The target is an RCK N-terminal domain-containing protein from Alicyclobacillus.

Target sequence: MTIRMLVAAFHPESQRYVKFATESGMIVRVLDCVESEHKRLVRRFGDAVLTVRGTRGEVRKTVAAEGFEVAVVHEGEDFVLTALITQSLREAGVPLVVVVTSDITRAAMYRKLGAHQVIAADSEDEAWSALEGMLPNFATA

Starting binder sequence: NLLDVDGMSDKEIKKLVKKMAKIVTKLLKKFKEDDDDEEVEEKKDILDIFITFIEVVLENGTKDKKLIKQALKYLDKFENQ

Backbone model:
């Protein structure tokens, strides 16, 4: 079974998530729903970018249509945007929505805002290690 | 907006967060009268996020001053829209 992963990442280091997931045999898309981030995301991720414009309702509809088993939301500088995206992904029916934060004290907030799981990590390698343990078993794929 | 959050005690932070709660509640009452507009629904969603944030701070007594500053900045922008 091929896992489809959506990455909502507003940090340049999020490129490693895409690399790790691709090497693990996943199909990865990178959510582009913030106009000011568009050029950076397209430059970094090319055809993997899933561009959505409009309200969170449009994000929900587009994500639901693609169908993902897991979504990873990397906390940005704007916790409101992080929370809105997290909620949209839950509303789109993604069965595993994970928020990655640098601050464990925020975990309760993100869980109340819709995250199934929250990873507190200081690096992408650490975050990926934790995330990998949460993923459906695909080692026999 | 121009408050020195970094210098606030835990008591002062809780008072500030309670004031934020009053502002959010007032704004939510305004939007209850016009709830068929998609833009209004998004604003309600943002205000619900603020309520969740306020609940977490009041329950756990968080001292994450960066998060408090982000919240104040966003709420100020929200009121000016």
């Amino acid at each position: 079974m091929t896992i489809r992963m959506l990455v909502a990442a507003f940090h340049p280091e999020s490129q490693r998530y895409v690399k790790f997931a691709t090497e693990s045999g996943m199909i990865v898309r990178v959510l582009d729903c913030v106009e000011s981030e568009h050029k950076r995301l397209v430059r970094r991720f090319g055809d993997a970018v899933l561009t959505v414009r409009g309200t969170r309702g449009e994000v929900r509809k587009t994500v639901a249509a693609e169908g993902f088993e897991v979504a990873v939301v990397h906390e940005g500088e704007d916790f409101v945007l992080t929370a809105l995206i997290t909620q949209s992904l839950r509303e789109a029916g993604v069965p595993l929505v994970v928020v990655v934060t640098s601050d464990i004290t925020r975990a309760a907030m993100y869980r109340k805002l819709g995250a199934h799981q929250v990873i507190a990590a200081d690096s992408e390698d650490e975050a990926w290690s934790a995330l990998e343990g949460m993923l459906p078993n695909f080692a026999t794929a | 907006n121009l408050l020195d959050v970094d210098g606030m005690s835990d008591k002062e932070i809780k008072k500030l967060v309670k004031k934020m709660a009053k502002i959010v509640t007032k704004l939510l009452k305004k939007f209850k009268e016009d709830d068929d507009d998609e833009e209004v629904e998004e604003k309600k969603d943002i205000l619900d996020i603020f309520i969740t944030f306020i609940e977490v701070v009041l329950e756990n007594g968080t001292k994450d001053k960066k998060l408090i500053k982000q919240a104040l900045k966003y709420l100020d922008k929200f009121e000016n829209q």

All structures and binding changes described here are computational predictions, not experimental observations.

The first variant puts glutamine in place of the binder's Leu28, and binding to the target rises, according to the model. The position lies in the first helix, and neither side chain makes steady contact with the target, so the contacts do not explain the gain. Any effect is presumably indirect, perhaps through the binder's own fold. Gln28 is carried forward.

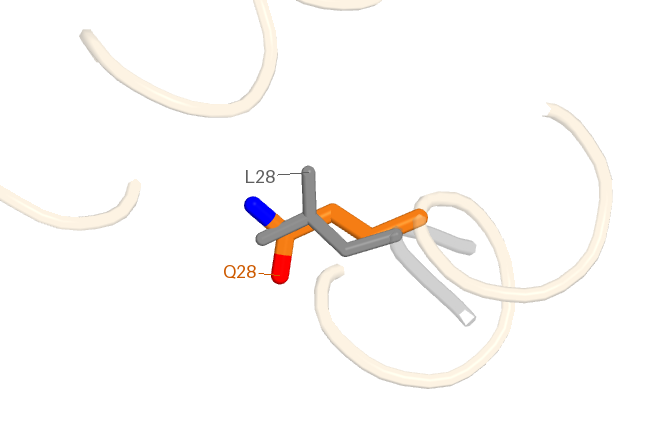
Glutamine in place of Leu28, with no target residue near enough to draw; in the close-ups, the old side chain is gray, the new one orange and target residues blue. Only one of the repeated predictions is pictured each time, with dashes for its possible hydrogen bonds; only those that persist from model to model count as bonds in the text.

With glutamine in place of Thr52, predicted binding falls far below that of the best design so far. Threonine, in the binder's second helix, rests against the target's Lys112 and Leu113. With glutamine, the model finds no convincing way to seat the binder. A longer side chain ending in a polar amide may be hard to accommodate against these residues. Thr52 stays.

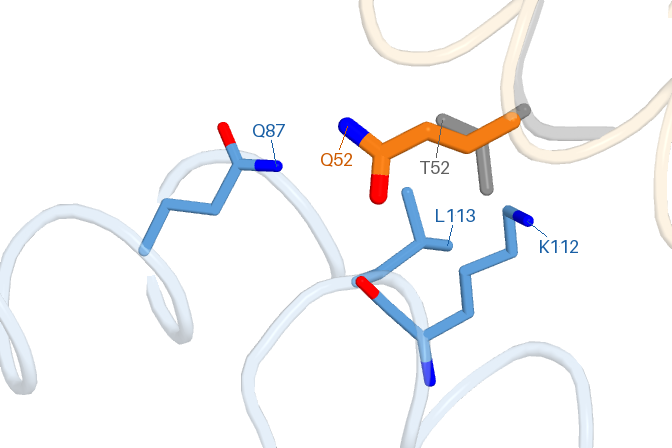
Glutamine in place of Thr52, with the target's Gln87, Lys112 and Leu113.

It would seem that leucine in place of Ile46 leaves predicted affinity much lower. Isoleucine reaches from the second helix to the target's Val80 and Leu84, whereas the leucine variant yields no reliable complex. The two side chains are equally large and similarly hydrophobic, but isoleucine branches at the beta carbon, next to the backbone, and leucine one carbon farther out. Shape therefore seems to matter here, and Ile46 is kept.

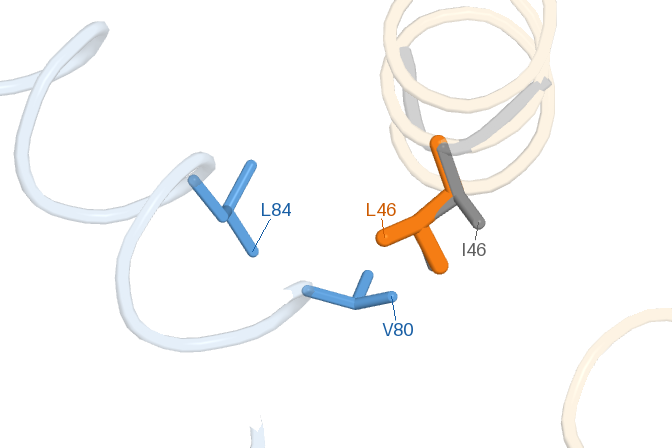
Leucine in place of Ile46, with the target's Val80 and Leu84.

In simulations of the complex, the variant with threonine in place of Val56 is predicted to bind about as favorably as the best design so far. Valine, in the second helix, touches the target's Met109 and Lys112; threonine keeps only Met109. Elsewhere, the binder's Glu42 gains a hydrogen bond to the backbone of the target's Arg56. Threonine has nearly the shape of valine, which may be why its hydroxyl is tolerated. The substitution is not adopted.

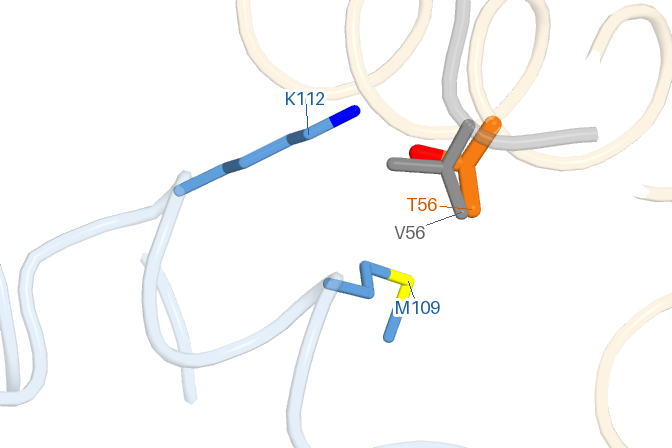
Threonine in place of Val56, with the target's Met109 and Lys112.

The model says that glutamate in place of Phe50 greatly weakens the interface. The phenylalanine ring, also on the second helix, lies against the target's Val80, and with glutamate no dependable bound arrangement emerges. A likely reason is that a carboxylate is costly to strip of water, and a valine offers it neither an opposite charge nor a hydrogen bond in return. Phe50 remains.

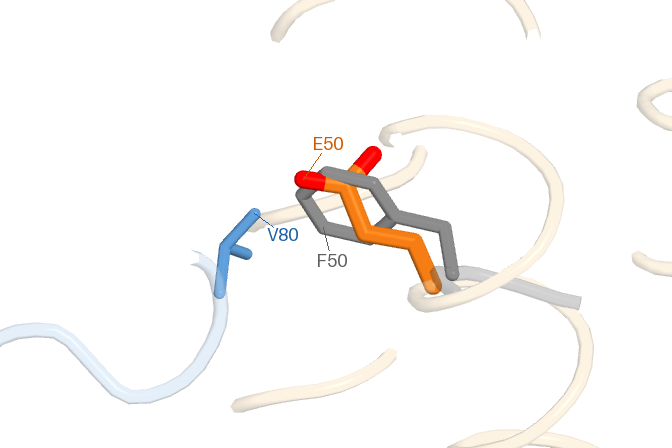
Glutamate in place of Phe50, with the target's Val80.

When you put lysine in place of Gln70, predicted affinity falls. Glutamine, in the third helix, leans on the target's Phe79. Lysine instead forms a salt bridge with the target's Glu77 and a hydrogen bond to its backbone. Meanwhile, the binder's Phe53 loses contact with Phe79, and its Tyr74 with the target's Asp78. The new polar bonds apparently do not repay the lost packing, so Gln70 is retained.

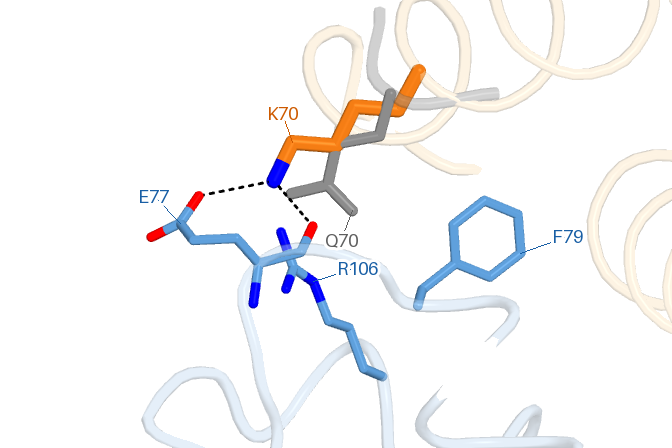
Lysine in place of Gln70, with the target's Glu77, Phe79 and Arg106.

Leucine goes in place of Phe53, and modelled binding drops. From the second helix, phenylalanine spans the target's Phe79 and Met109, while leucine reaches only Met109. The binder's Ile46 also loses the target's Val80, and its Ala71 loses Phe79. New contacts appear from the binder's Asp64, Lys66 and Tyr74 to the target's Arg106, Phe79 and Asp78, respectively, but they seem not to make up for the aromatic ring. The design keeps Phe53.

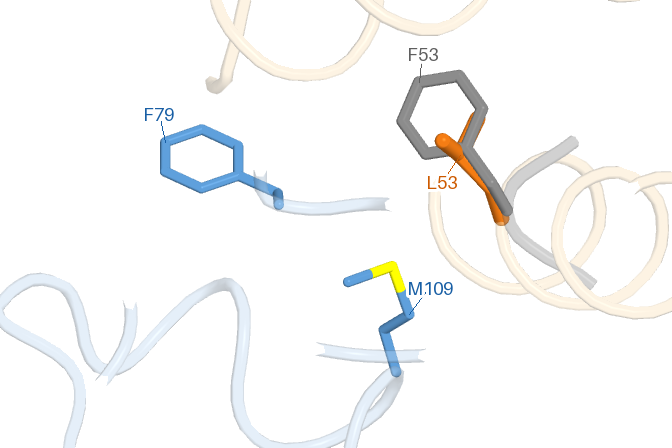
Leucine in place of Phe53, with the target's Phe79 and Met109.

The predicted effect of leucine in place of Ile49 is to reduce binding sharply. This isoleucine, in the second helix, nestles among the target's Phe79, Val80, Ala83, Leu84 and Leu113. With leucine, the model cannot place the binder with any certainty. A side chain so closely surrounded probably has little room to move its branch point, even when its volume stays the same. Ile49 stays.

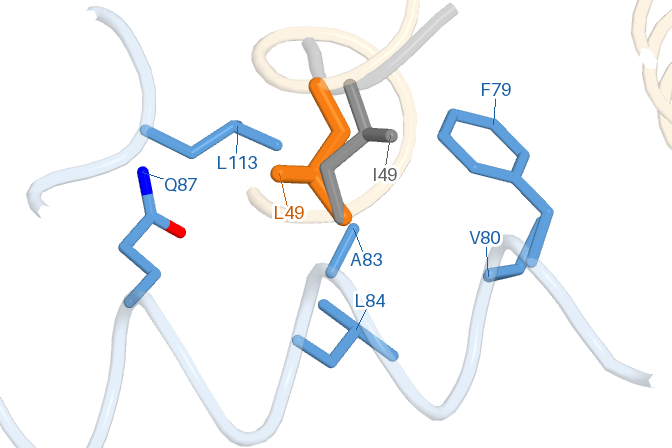
Leucine in place of Ile49, with the target's Phe79, Val80, Ala83, Leu84, Gln87 and Leu113.

Valine in place of Ile49 appears to leave computed affinity lower than in the best design so far. Valine shares isoleucine's beta branch but is a carbon shorter. It still touches the target's Ala83 and Leu84, yet no longer reaches Phe79, Val80 or Leu113. Together with the larger penalty for leucine, this suggests that the pocket needs both the branching and the length of isoleucine, which is kept.

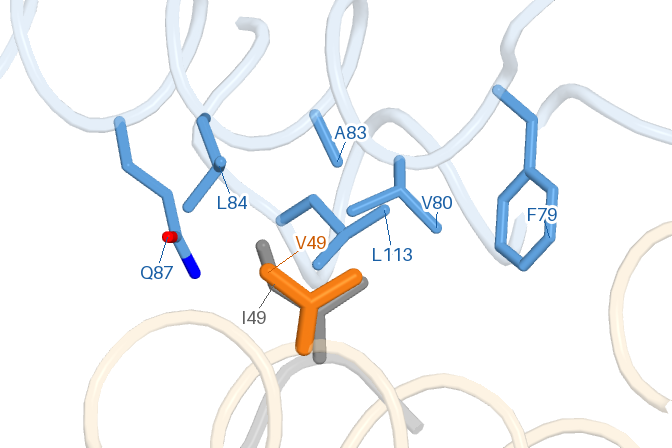
Valine in place of Ile49, with the target's Phe79, Val80, Ala83, Leu84, Gln87 and Leu113.

In the simulated complex, the variant with valine in place of Asp45 is expected to bind about as well as the best design so far. Aspartate, in the second helix, lies against the target's Arg56 and forms a salt bridge with it. Valine gives up the bridge but touches both Arg56 and Leu84. The binder's Glu42 also comes to rest on Arg56, while its Phe50 loses the target's Val80. These gains and losses may roughly cancel, and Asp45 remains.

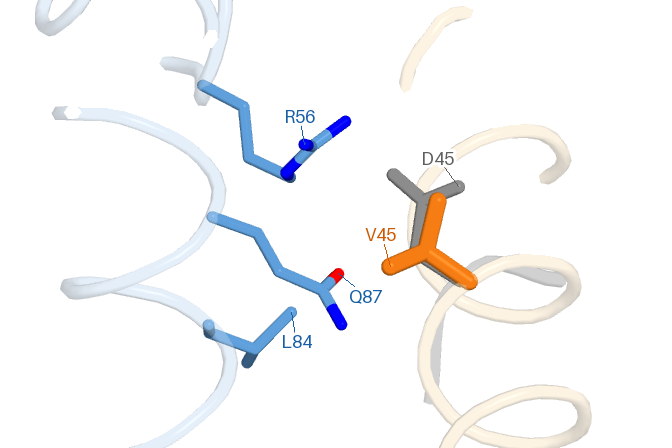
Valine in place of Asp45, with the target's Arg56, Leu84 and Gln87.

According to the model, glycine in place of Leu2 leaves the strength of the interface essentially intact. The position is in a loop at the start of the binder, and neither residue has lasting contact with the target. Removing the side chain thus takes nothing obvious from the binding surface. The substitution is not carried forward.

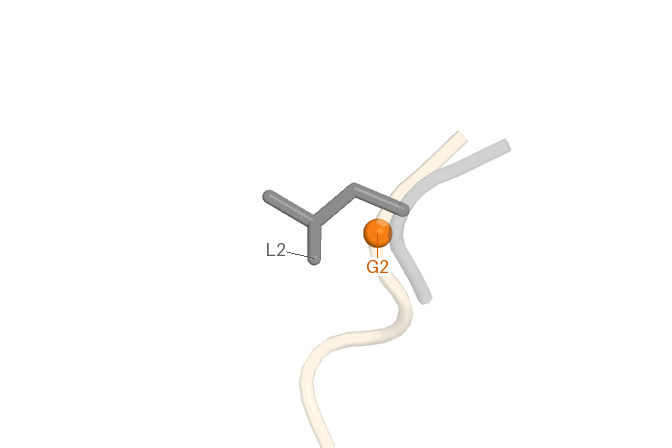
Glycine in place of Leu2, with no target residue close enough to show.

Put valine in place of Thr52, and predicted affinity rises substantially. Valine rests on the target's Lys112 and Leu113, just as threonine does, but has a methyl group where threonine has a hydroxyl. That plausibly suits the leucine and the hydrocarbon stem of the lysine, without the extra length of glutamine. Elsewhere, the binder's Phe50 gains contact with the target's Phe79 as Ala71 loses it, the binder's Val56 reaches the target's Ala108, and the binder's Lys66 forms a salt bridge with the target's Glu77. Val52 joins Gln28 in the best design so far.

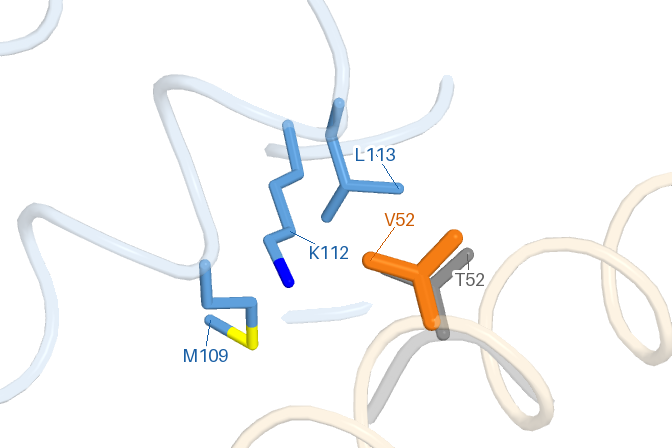
Valine in place of Thr52, with the target's Met109, Lys112 and Leu113.

With histidine in place of Phe31, binding drops steeply, per the model. Neither residue at this position in the first helix holds a steady contact with the target, so the interface offers no direct explanation. Phenylalanine may help hold the binder's helices together, a job that a smaller, more polar ring could do less well. Phe31 is retained.

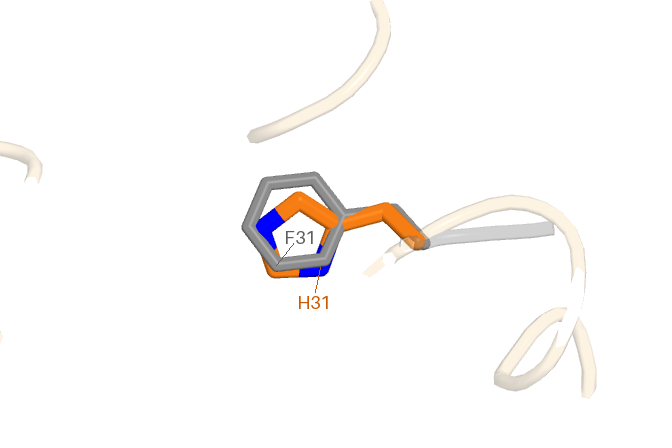
Histidine in place of Phe31, with no target residue within drawing range.

What glutamate in place of the binder's Lys77 does to predicted binding is essentially nothing. The substitution reverses a charge in the third helix, but neither side chain engages the target consistently. Charge at this position seems to matter little, and Lys77 stays.

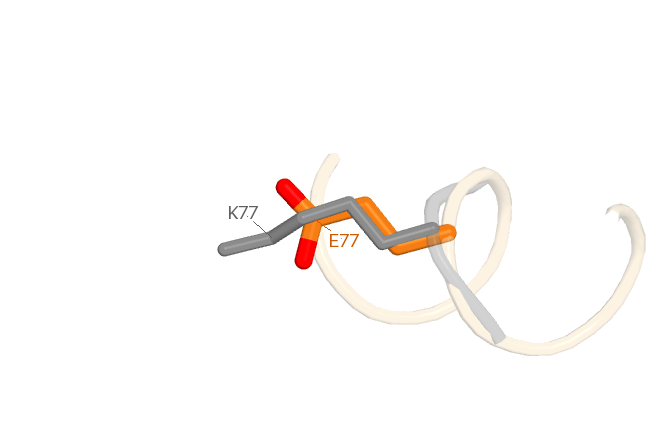
Glutamate in place of Lys77, with no target residue near enough to appear.

Threonine in place of Lys43 seems to leave modelled affinity about where it was. Although the position belongs to the second helix, which supplies much of the interface, neither residue makes sustained contact with the target. The binder's Val56 loses its contact with the target's Ala108, at no evident cost. The design keeps Lys43.

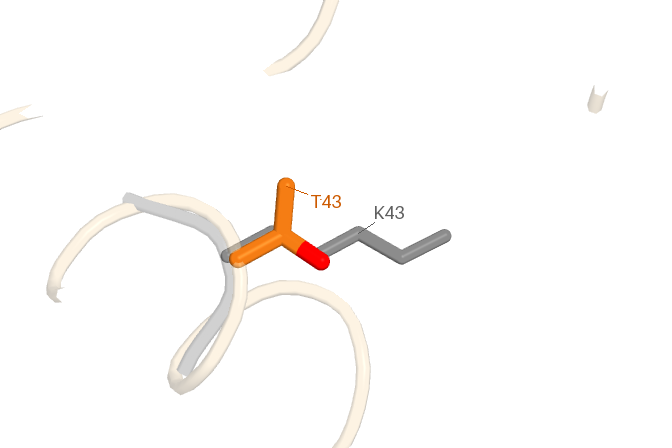
Threonine in place of Lys43, with no target residue close enough to be drawn.

The variant with threonine in place of Ile46 is predicted to bind less favorably than the best design so far. Isoleucine covers the target's Val80 and Leu84, whereas the shorter, more polar threonine touches only Val80. Unlike leucine, threonine keeps the beta branch and still gives a defined complex. The position therefore appears to need that branch together with enough hydrophobic reach to meet Leu84. Ile46 remains.

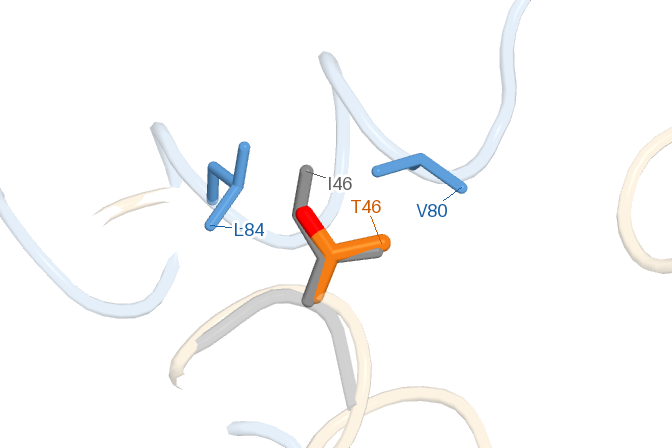
Threonine in place of Ile46, with the target's Val80 and Leu84.

The model finds that glutamate in place of Asp64 leaves the interface about as strong as before. From the loop before the third helix, either acid forms a salt bridge with the target's Arg106 while sitting near the like charge of its Asp103. Glutamate adds a hydrogen bond to the target's Thr105, and the binder's Val56 loses the target's Ala108. The shared charge pairing probably counts for more than the difference in length. Asp64 is kept.

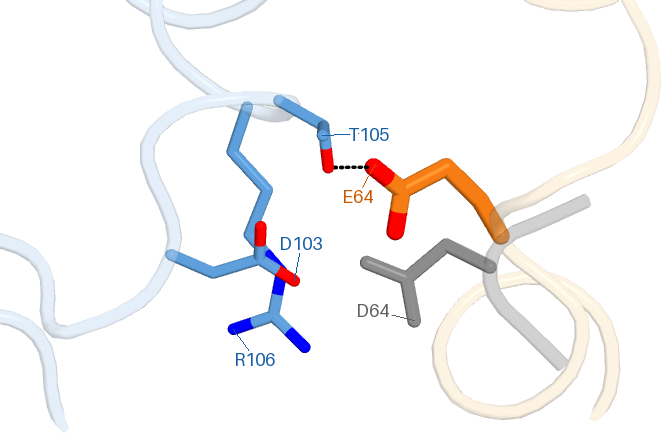
Glutamate in place of Asp64, with the target's Asp103, Thr105 and Arg106.

When you put phenylalanine in place of Val52, predicted affinity falls heavily. Valine fits against the target's Lys112 and Leu113, but with phenylalanine the model settles on no credible complex. Hydrophobicity alone is evidently not enough. Since glutamine also fares very poorly here, the simplest inference is that the space admits only a compact side chain. Val52 stays.

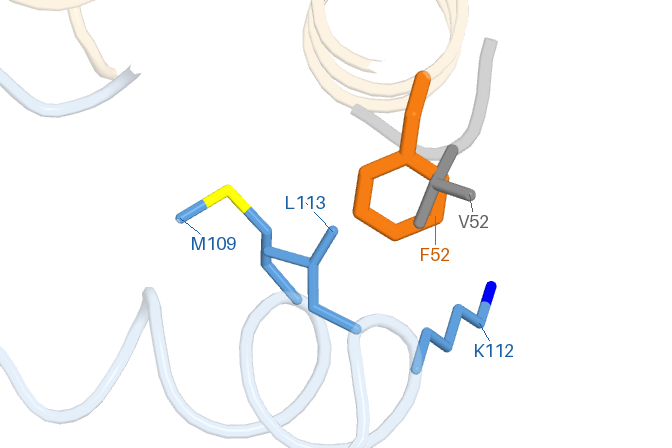
Phenylalanine in place of Val52, with the target's Met109, Lys112 and Leu113.

The best design overall carries glutamine in place of Leu28 and valine in place of Thr52. It is predicted to bind far better than the starting design, and the model is confident of its interface.

Final binder sequence: NLLDVDGMSDKEIKKLVKKMAKIVTKLQKKFKEDDDDEEVEEKKDILDIFIVFIEVVLENGTKDKKLIKQALKYLDKFENQ

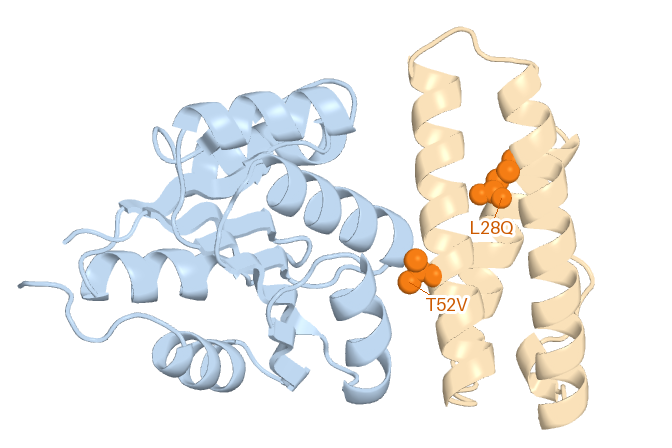
The whole final complex, with the target in pale blue, the binder in pale orange and the side chains that differ from the start as orange spheres.

For this target, the predictions favor a closely fitted hydrophobic face on the binder's second helix. They favor isoleucine at position 46 against the target's Val80 and Leu84, and again at 49 against Ala83, Leu84 and Leu113. Position 52 does best with a small, nonpolar valine against Lys112 and Leu113. Phenylalanine is preferred at 50, over Phe79 and Val80, and at 53, over Phe79 and Met109. From the third helix, Gln70 contacts the target's Phe79 and is favored over lysine; the binder's Leu67 and Tyr74 extend the interface, though neither is varied here.

Around this core, the predictions are more forgiving. Binder position 64 accepts either acid opposite the target's Arg106, position 45 takes aspartate or valine beside the target's Arg56, and position 56 takes valine or threonine against the target's Met109. Away from the interface, they favor Gln28 and Phe31, for reasons the contacts do not reveal. They argue against leucine or a shorter side chain at 46 and 49, a negative charge at 50, anything long or bulky at 52, loss of the ring at 53, and giving up packing on the target's Phe79 in exchange for a salt bridge.